# A nanobody against a bacterial SCP orthologue domain

The nanobody covered a surface of strands, helices and loops on an SCP orthologue domain-containing protein from Actinomycetes. This surface combined a pair of adjacent prolines and a largely nonpolar stretch of strand with several arginines and acidic residues.

Target sequence: MPPRRRIPPEEGRAAVRDWEEHGESLDRSTLATAVRYALEELATRHPGRSVEVRVPPFGAAQAIEGPRHTRGTPPNVVETDAQTWLALVTGRVAWTDAQASGQVRDSGIRADLGGCLPLR

Starting nanobody: QVQLVESGGALVQPGGSLRLSCAASGFTSSYYVDSWYRQAPGKEREWVANIGSNFGYTSYEDSVKGRFTISRDDARNTVYLQMNSLKPEDTAVYYCARTEFENFDSETYWGQGTQVTVSS

The two are predicted to dock like this:
């Protein structure tokens, strides 16, 4: 079951478009909205609790069907910065290229978003 | 009970250095972001710096970049703010904060603050 959405899709899509136009010059508030919206989209399209995707300092989401781990550190974690996250979800950077370049850090045998990205 | 305790605030001369500490206890989440905020007299509390719990991702407000460094000692569960090249405008009460994430939800906990004064 996907978690409750907090960002109206119209606002989220607008924030992502603003990021596409402004990139690294985007203000922190709009960047946060874009990041969080994309996390909500991932969880909506690929519901589950087997992978935790973290984009500090703005947020995290659990996604992708599979075994859920109990309290403590999840064994399947993907972590990346905001710019890389938005590049992945919009298709500007391929998952495998981001892994190879070290832009994404992952741990666990199921920490693989290659089949879920971009979000279209 | 969760607790954040700041220490290290002092009176220093312009150009001086100071290191703030924030000891955390009672927290159980594996994913969190530690932050420093500051509040000058008559102004709103403003964000200064962040550090993430896993890969140590850091970010800084523009006016402190190159002068302040946030760091963490996981063994002591303590976050630090090294402040160099201090200016009178850095005078404020500095607050430590921890934001814990649970999927899309977050909660921020605050310390009591420690006073930093930069004057001749």
């Amino acid at each position: 079951m996907p978690p409750r959405r907090r960002i109206p899709p119209e606002e989220g899509r607008a924030a992502v478009r603003d990021w596409e136009e402004h990139g690294e010059s985007l203000d922190r508030s709009t960047l946060a909205t874009a990041v969080r919206y994309a996390l909500e989209e991932l969880a909506t399209r690929h519901p589950g609790r087997s992978v935790e995707v973290r984009v500090p300092p703005f947020g995290a989401a659990q996604a992708i069907e599979g075994p859920r781990h109990t309290r403590g550190t999840p064994p399947n974690v993907v972590e990346t910065d905001a710019q890389t996250w938005l590049a992945l979800v919009t298709g500007r950077v391929a998952w495998t290229d981001a892994q190879a370049s070290g832009q994404v850090r992952d741990s666990g045998i199921r920490a693989d978003l290659g089949g879920c990205l971009p979000l279209r | 009970q969760v607790q954040l305790v700041e220490s290290g605030g002092a009176l220093v001369q312009p150009g001086g250095s100071l290191r703030l500490s924030c000891a955390a206890s009672g927290f159980t989440s594996s994913y969190y972001v530690d932050s420093w905020y500051r509040q000058a007299p008559g102004k709103e509390r403003e964000w200064v710096a962040n550090i993430g719990s896993n890969f140590g991702y850091t970010s800084y407000e523009d006016s402190v970049k190159g002068r302040f460094t946030i760091s963490r000692d996981d063994a002591r569960n303590t976050v630090y703010l090294q402040m160099n090249s201090l200016k009178p405008e850095d005078t404020a009460v500095y607050y430590c904060a921890r934001t814990e994430f649970e999927n899309f939800d977050s909660e921020t906990y605050w310390g009591q603050g420690t006073q930093v004064t930069v004057s001749s």

All structures and effects on binding described here were computational predictions, not measurements. Each variant was compared with its parent, the best design at that point. Residues are numbered sequentially along each chain, without an antibody numbering scheme.

## The proline loop and neighbouring strands

The binder carrying N50A+Y57I in CDR2 was predicted to underperform its parent. A50 still touched target P57, as the asparagine had. I57 kept the tyrosine's contact with target P56, added E79, T80, D81 and R105, and formed a hydrogen bond from its backbone to E79. These added contacts did not explain the loss, which could not be assigned to either mutation alone.

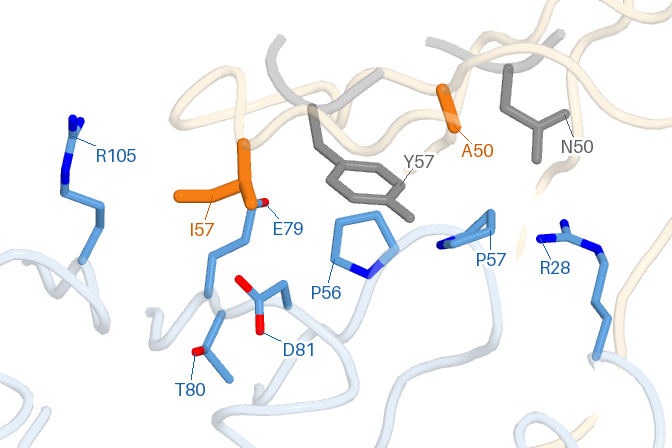
N50A+Y57I near target P56, P57 and E79, with old side chains in gray, new ones in orange and target residues in blue. Here and below, any dashes link polar atoms that lie close in one sampled model; the text goes by what most predictions agree on, which may be fewer bonds.

The predicted effect of N54Q+F55D was much weaker binding. In the parent, N54 hydrogen-bonded to target R54, and F55 lay against target E79 and R105. The variant could not be placed reliably on the target. An aspartate near E79 might have been repelled, although the longer amide at binder position 54 could also have contributed.

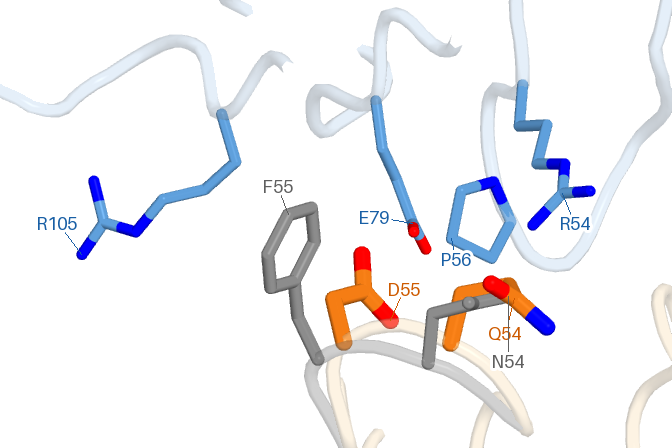
N54Q+F55D laid onto the parent's pose, beside target R54, P56, E79 and R105.

In CDR1, Y31W greatly weakened predicted binding. The tyrosine had rested against target R54 and A60. The tryptophan variant gave no dependable model of the complex, so its contacts offered no explanation.

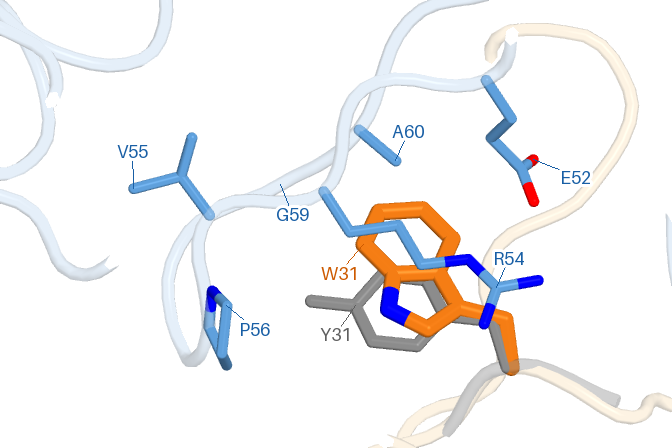
Y31W laid onto the parent's pose, near target R54, P56 and A60.

The computed outcome of N54L+N103E was a large loss of binding. Leucine could not replace the side-chain hydrogen bond to target R54, and glutamate introduced a charge where binder N103 had touched target P3 and bonded to the backbone of Q62. Either change might have been responsible, and the variant's position on the target was uncertain. The starting design remained the parent.

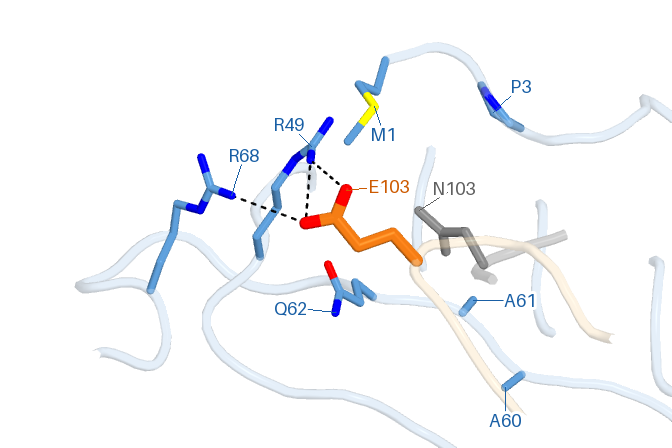
N103E near target P3, R49, A61 and Q62.

## The CDR1 and CDR3 contacts with arginines

With Y31F+S106Y, the binder was predicted to outperform its parent. F31 kept target R54 and A60 and also touched P56. In CDR3, S106 had made no consistent contact, whereas Y106 lay against target R36 and hydrogen-bonded to it. Tyrosine suits an arginine neighbour because it offers both a flat ring and a polar hydroxyl. The two contributions were not separated, and both mutations were carried forward.

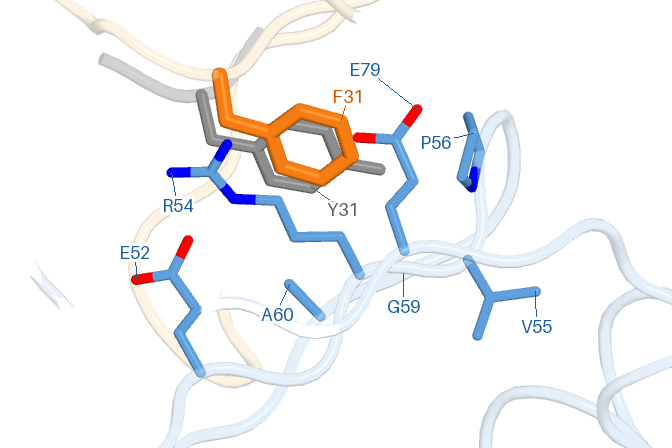
Y31F near target R54, P56 and A60.

Y106W was expected to make binding much weaker. The tryptophan touched target R36 and R6 but lacked the hydrogen bond to R36. Elsewhere, binder N54 lost its bond to target R54, and binder Y57 left the target's proline pair. The larger ring may have shifted how the whole nanobody sat.

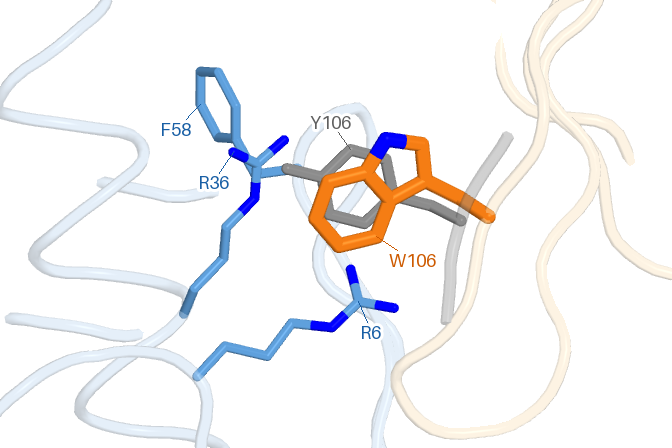
Y106W beside target R6, R36 and F58.

## Around the prolines and the helix

The CDR2 mutation G52S strengthened modelled binding. Glycine had no stable contact, while serine touched target P56 and hydrogen-bonded to E79. Nearby, binder Y57 gained a bond to the backbone of target E79, and binder F55 reached target D106. A small polar side chain appeared to fill unused space and help seat the loop. This variant became the parent.

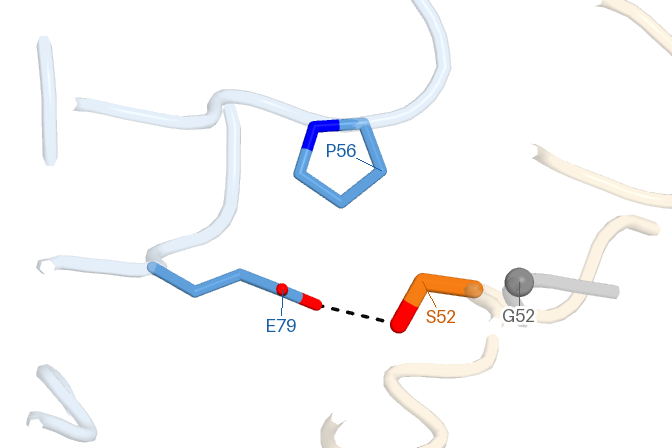
G52S beside target P56 and E79.

For F55L+F104W, the predicted result was a large loss of binding. L55 retained target E79 and R105 but lost D106 and the hydrogen bond from its own backbone to R105. W104 gave up target L39, A61 and a backbone bond to R6, contacting R4 and R5 instead. Tryptophan may have fitted poorly between helix and strand, but its effect could not be separated from the leucine's.

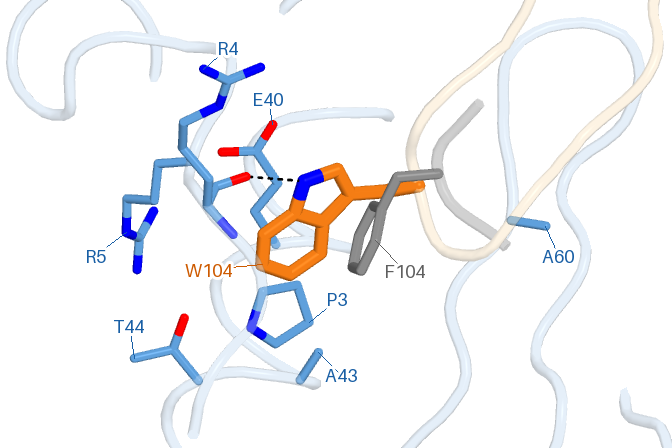
F104W near target P3, R4, R5, E40 and A43.

The variant carrying V33A fell far short of its parent in predicted binding. This CDR1 valine had touched both target P56 and P57, whereas alanine reached only P57. Proline rings present a nonpolar surface, and the branched side chain probably covered it in a way that a methyl group could not.

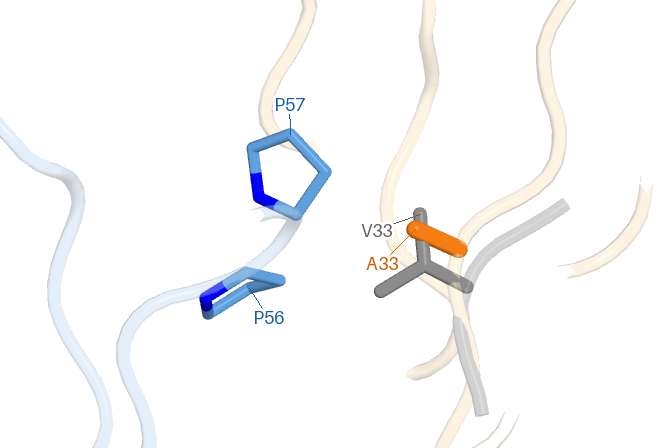
V33A beside target P56 and P57.

The expected effect of N50Q was a steep drop in binding. Glutamine preserved the contact with target P57 and added a hydrogen bond to R28, while binder Y57 lost its bond to the backbone of target Q103. This exchange did not clearly account for so large a loss, although the extra length may have disturbed the fit of CDR2.

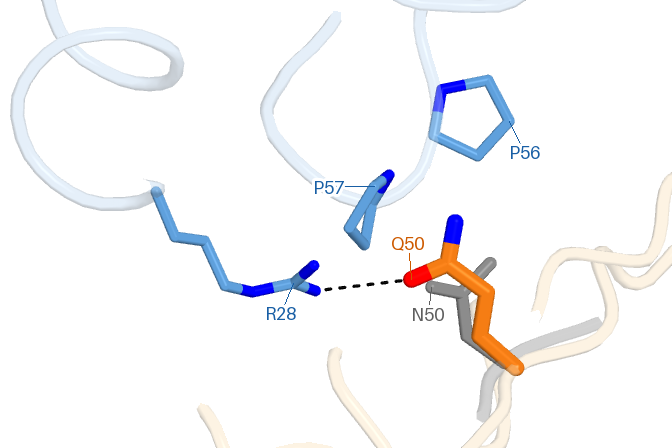
N50Q beside target R28, P56 and P57.

Spanning CDR2 and CDR3, F55N+F104M left predicted binding about as it was. N55 hydrogen-bonded to target E79 in place of the ring's packing and still touched R105. M104 retained target P3, E40, A43 and A61, though it lost L39 and the bond to R6. Flexible, nonpolar methionine seemed a workable substitute for phenylalanine, at least in this pairing. The parent was kept.

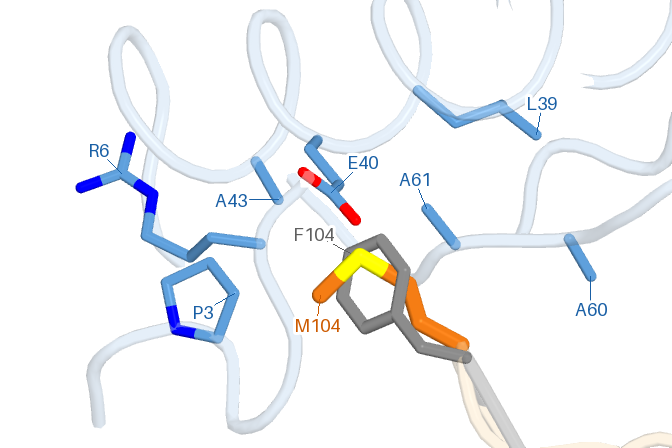
F104M among target P3, L39, E40, A43 and A61.

The computed outcome of F31W was essentially no change in binding, and it was not adopted. Tryptophan kept the phenylalanine's contacts with target R54, P56 and A60 and added a hydrogen bond to E79. The same residue had fared very poorly in the starting design, which suggested that tolerance for it depended on the rest of the binder, now carrying S52 and Y106.

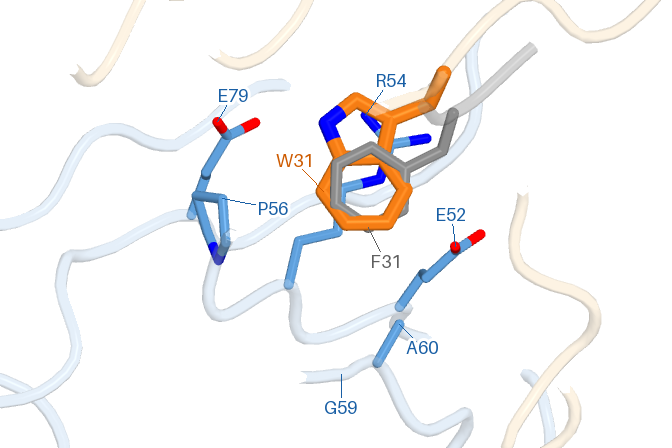
F31W near target R54, P56, A60 and E79.

## The charged patches facing CDR2 and CDR3

The binder with D105E was predicted to bind less well than its parent. Both aspartate and glutamate formed a salt bridge with target R6, and binder F104 gained a backbone-to-backbone hydrogen bond with target A60. The contacts left the loss unexplained, though the shorter acid may have held the bridge in a better geometry.

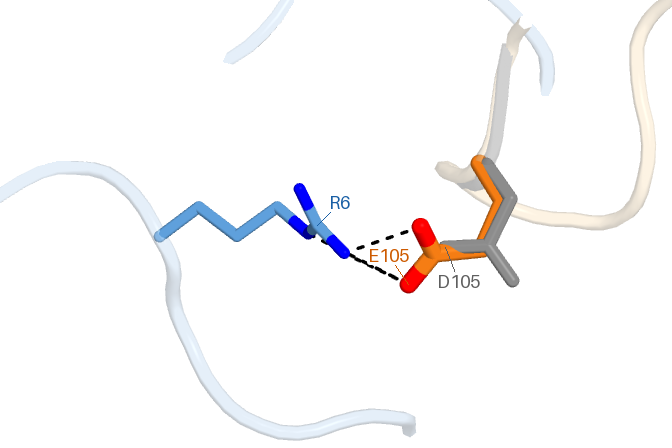
D105E beside target R6.

F55Y was expected to make binding neither stronger nor weaker. Tyrosine stayed against target E79 and R105 but lost the D106 contact and the bond from its backbone to R105. Those interactions seemed dispensable here, and the parent retained F55.

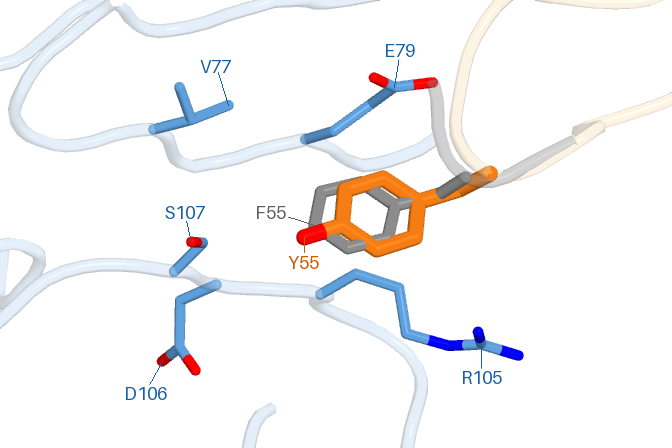
F55Y near target E79, R105 and D106.

In CDR2 and CDR3, Y57D+F101Y sharply weakened modelled binding. Binder Y57 had bonded to the target backbone at E79, Q103 and R105. Aspartate lost these bonds and, although it formed a salt bridge with R105, brought its negative charge close to E79. Binder Y101 kept target G59 but traded F58 for packing and a hydrogen bond at P57. Both charge repulsion and lost aromatic packing were plausible causes.

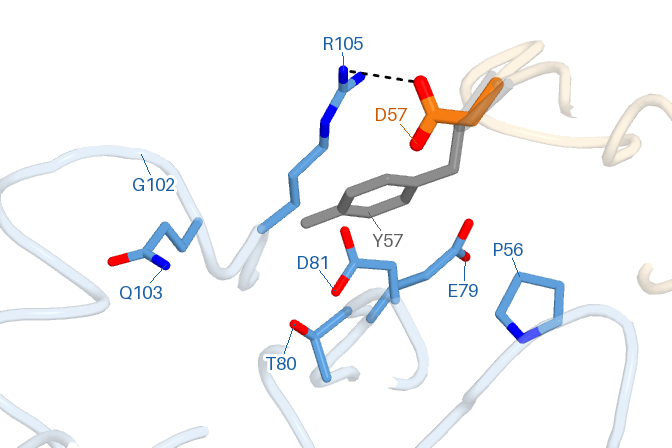
Y57D near target E79, T80, Q103 and R105.

The predicted outcome of Y57I alone was an improvement in binding, and this variant became the parent. Isoleucine lay against target E79 and T80, without the tyrosine's hydrogen bonds or its R105 contact. A compact, branched side chain may simply have fitted better. The earlier loss with N50A+Y57I could therefore have reflected N50A or the different background, which lacked S52 among other changes.

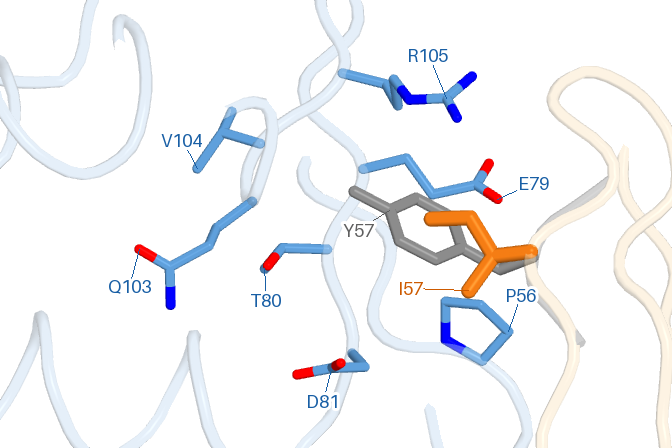
Y57I near target E79, T80 and R105.

Carrying Y106L, the binder underperformed its parent in predicted binding. Leucine only grazed target R36 and F58, where tyrosine had packed against R36 and hydrogen-bonded to it. Together with the tryptophan result, this suggested that the position benefited from tyrosine's combination of ring and hydroxyl.

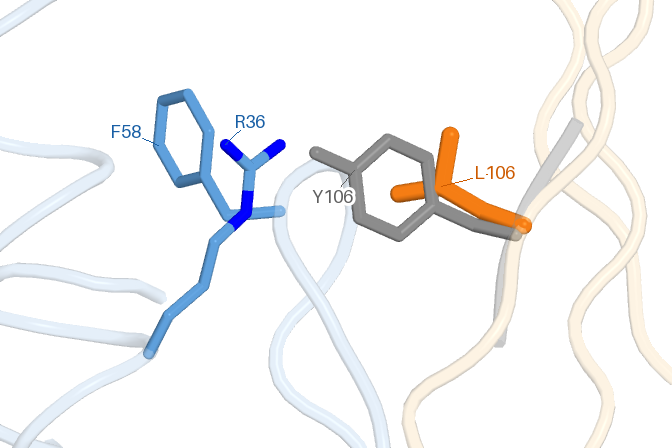
Y106L beside target R36 and F58.

The predicted effect of F55Y on the I57 parent was little or no change in binding. Tyrosine again kept target E79 and R105 and lost D106. Its hydroxyl brought no evident benefit, so F55 stayed.

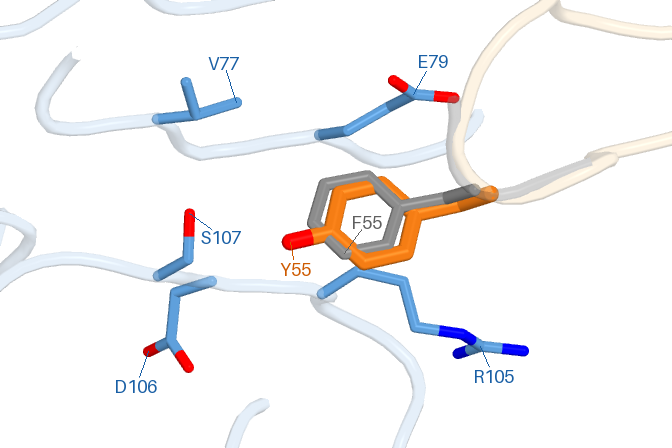
F55Y in the I57 background, near target E79, R105 and D106.

## The interface as a whole

The best design carried Y31F+G52S+Y57I+S106Y and was predicted to bind far better than the starting nanobody.

Final nanobody: QVQLVESGGALVQPGGSLRLSCAASGFTSSFYVDSWYRQAPGKEREWVANISSNFGITSYEDSVKGRFTISRDDARNTVYLQMNSLKPEDTAVYYCARTEFENFDYETYWGQGTQVTVSS

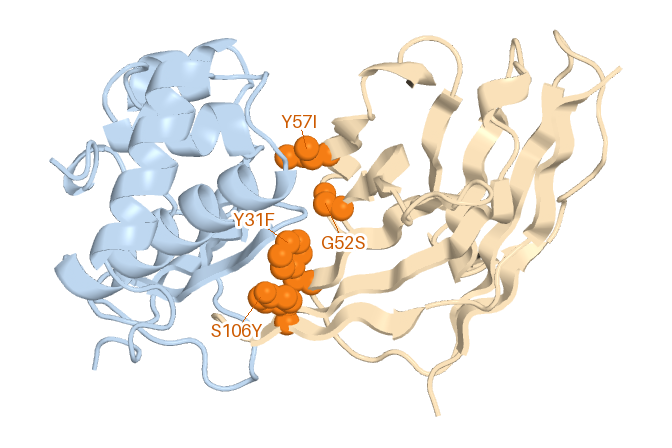
The final complex, with the target in pale blue, the binder in pale orange and side chains that differ from the start as orange spheres.

The predictions favored closely fitted side chains around the target's P56 and P57: valine at binder position 33, asparagine at 50 and serine at 52, which also bonded to target E79. Phenylalanine at 31 covered target R54, P56 and A60, while binder N54 bonded to target R54 and framework W47 rested on target R28. In this setting, position 57 did best with a compact nonpolar residue against target E79 and T80. Position 55 was more permissive, accepting tyrosine and, alongside M104, asparagine.

In CDR3, the favored design placed tyrosine at 106 against target R36 and the shorter acid, aspartate, at 105 against target R6. It kept F101 over target F58 to A60, N103 at target Q62, and a nonpolar residue at 104 between the target's helix and strand, although these positions were varied only in paired mutations.

The predictions argued against shrinking binder position 33, lengthening 50 or 105, and replacing Y106 with leucine or tryptophan. Less certainly, they disfavored tryptophan at 104 and acids facing target E79. An added hydrogen bond did not reliably improve predicted binding, and the fit of a side chain among its neighbours appeared to matter more.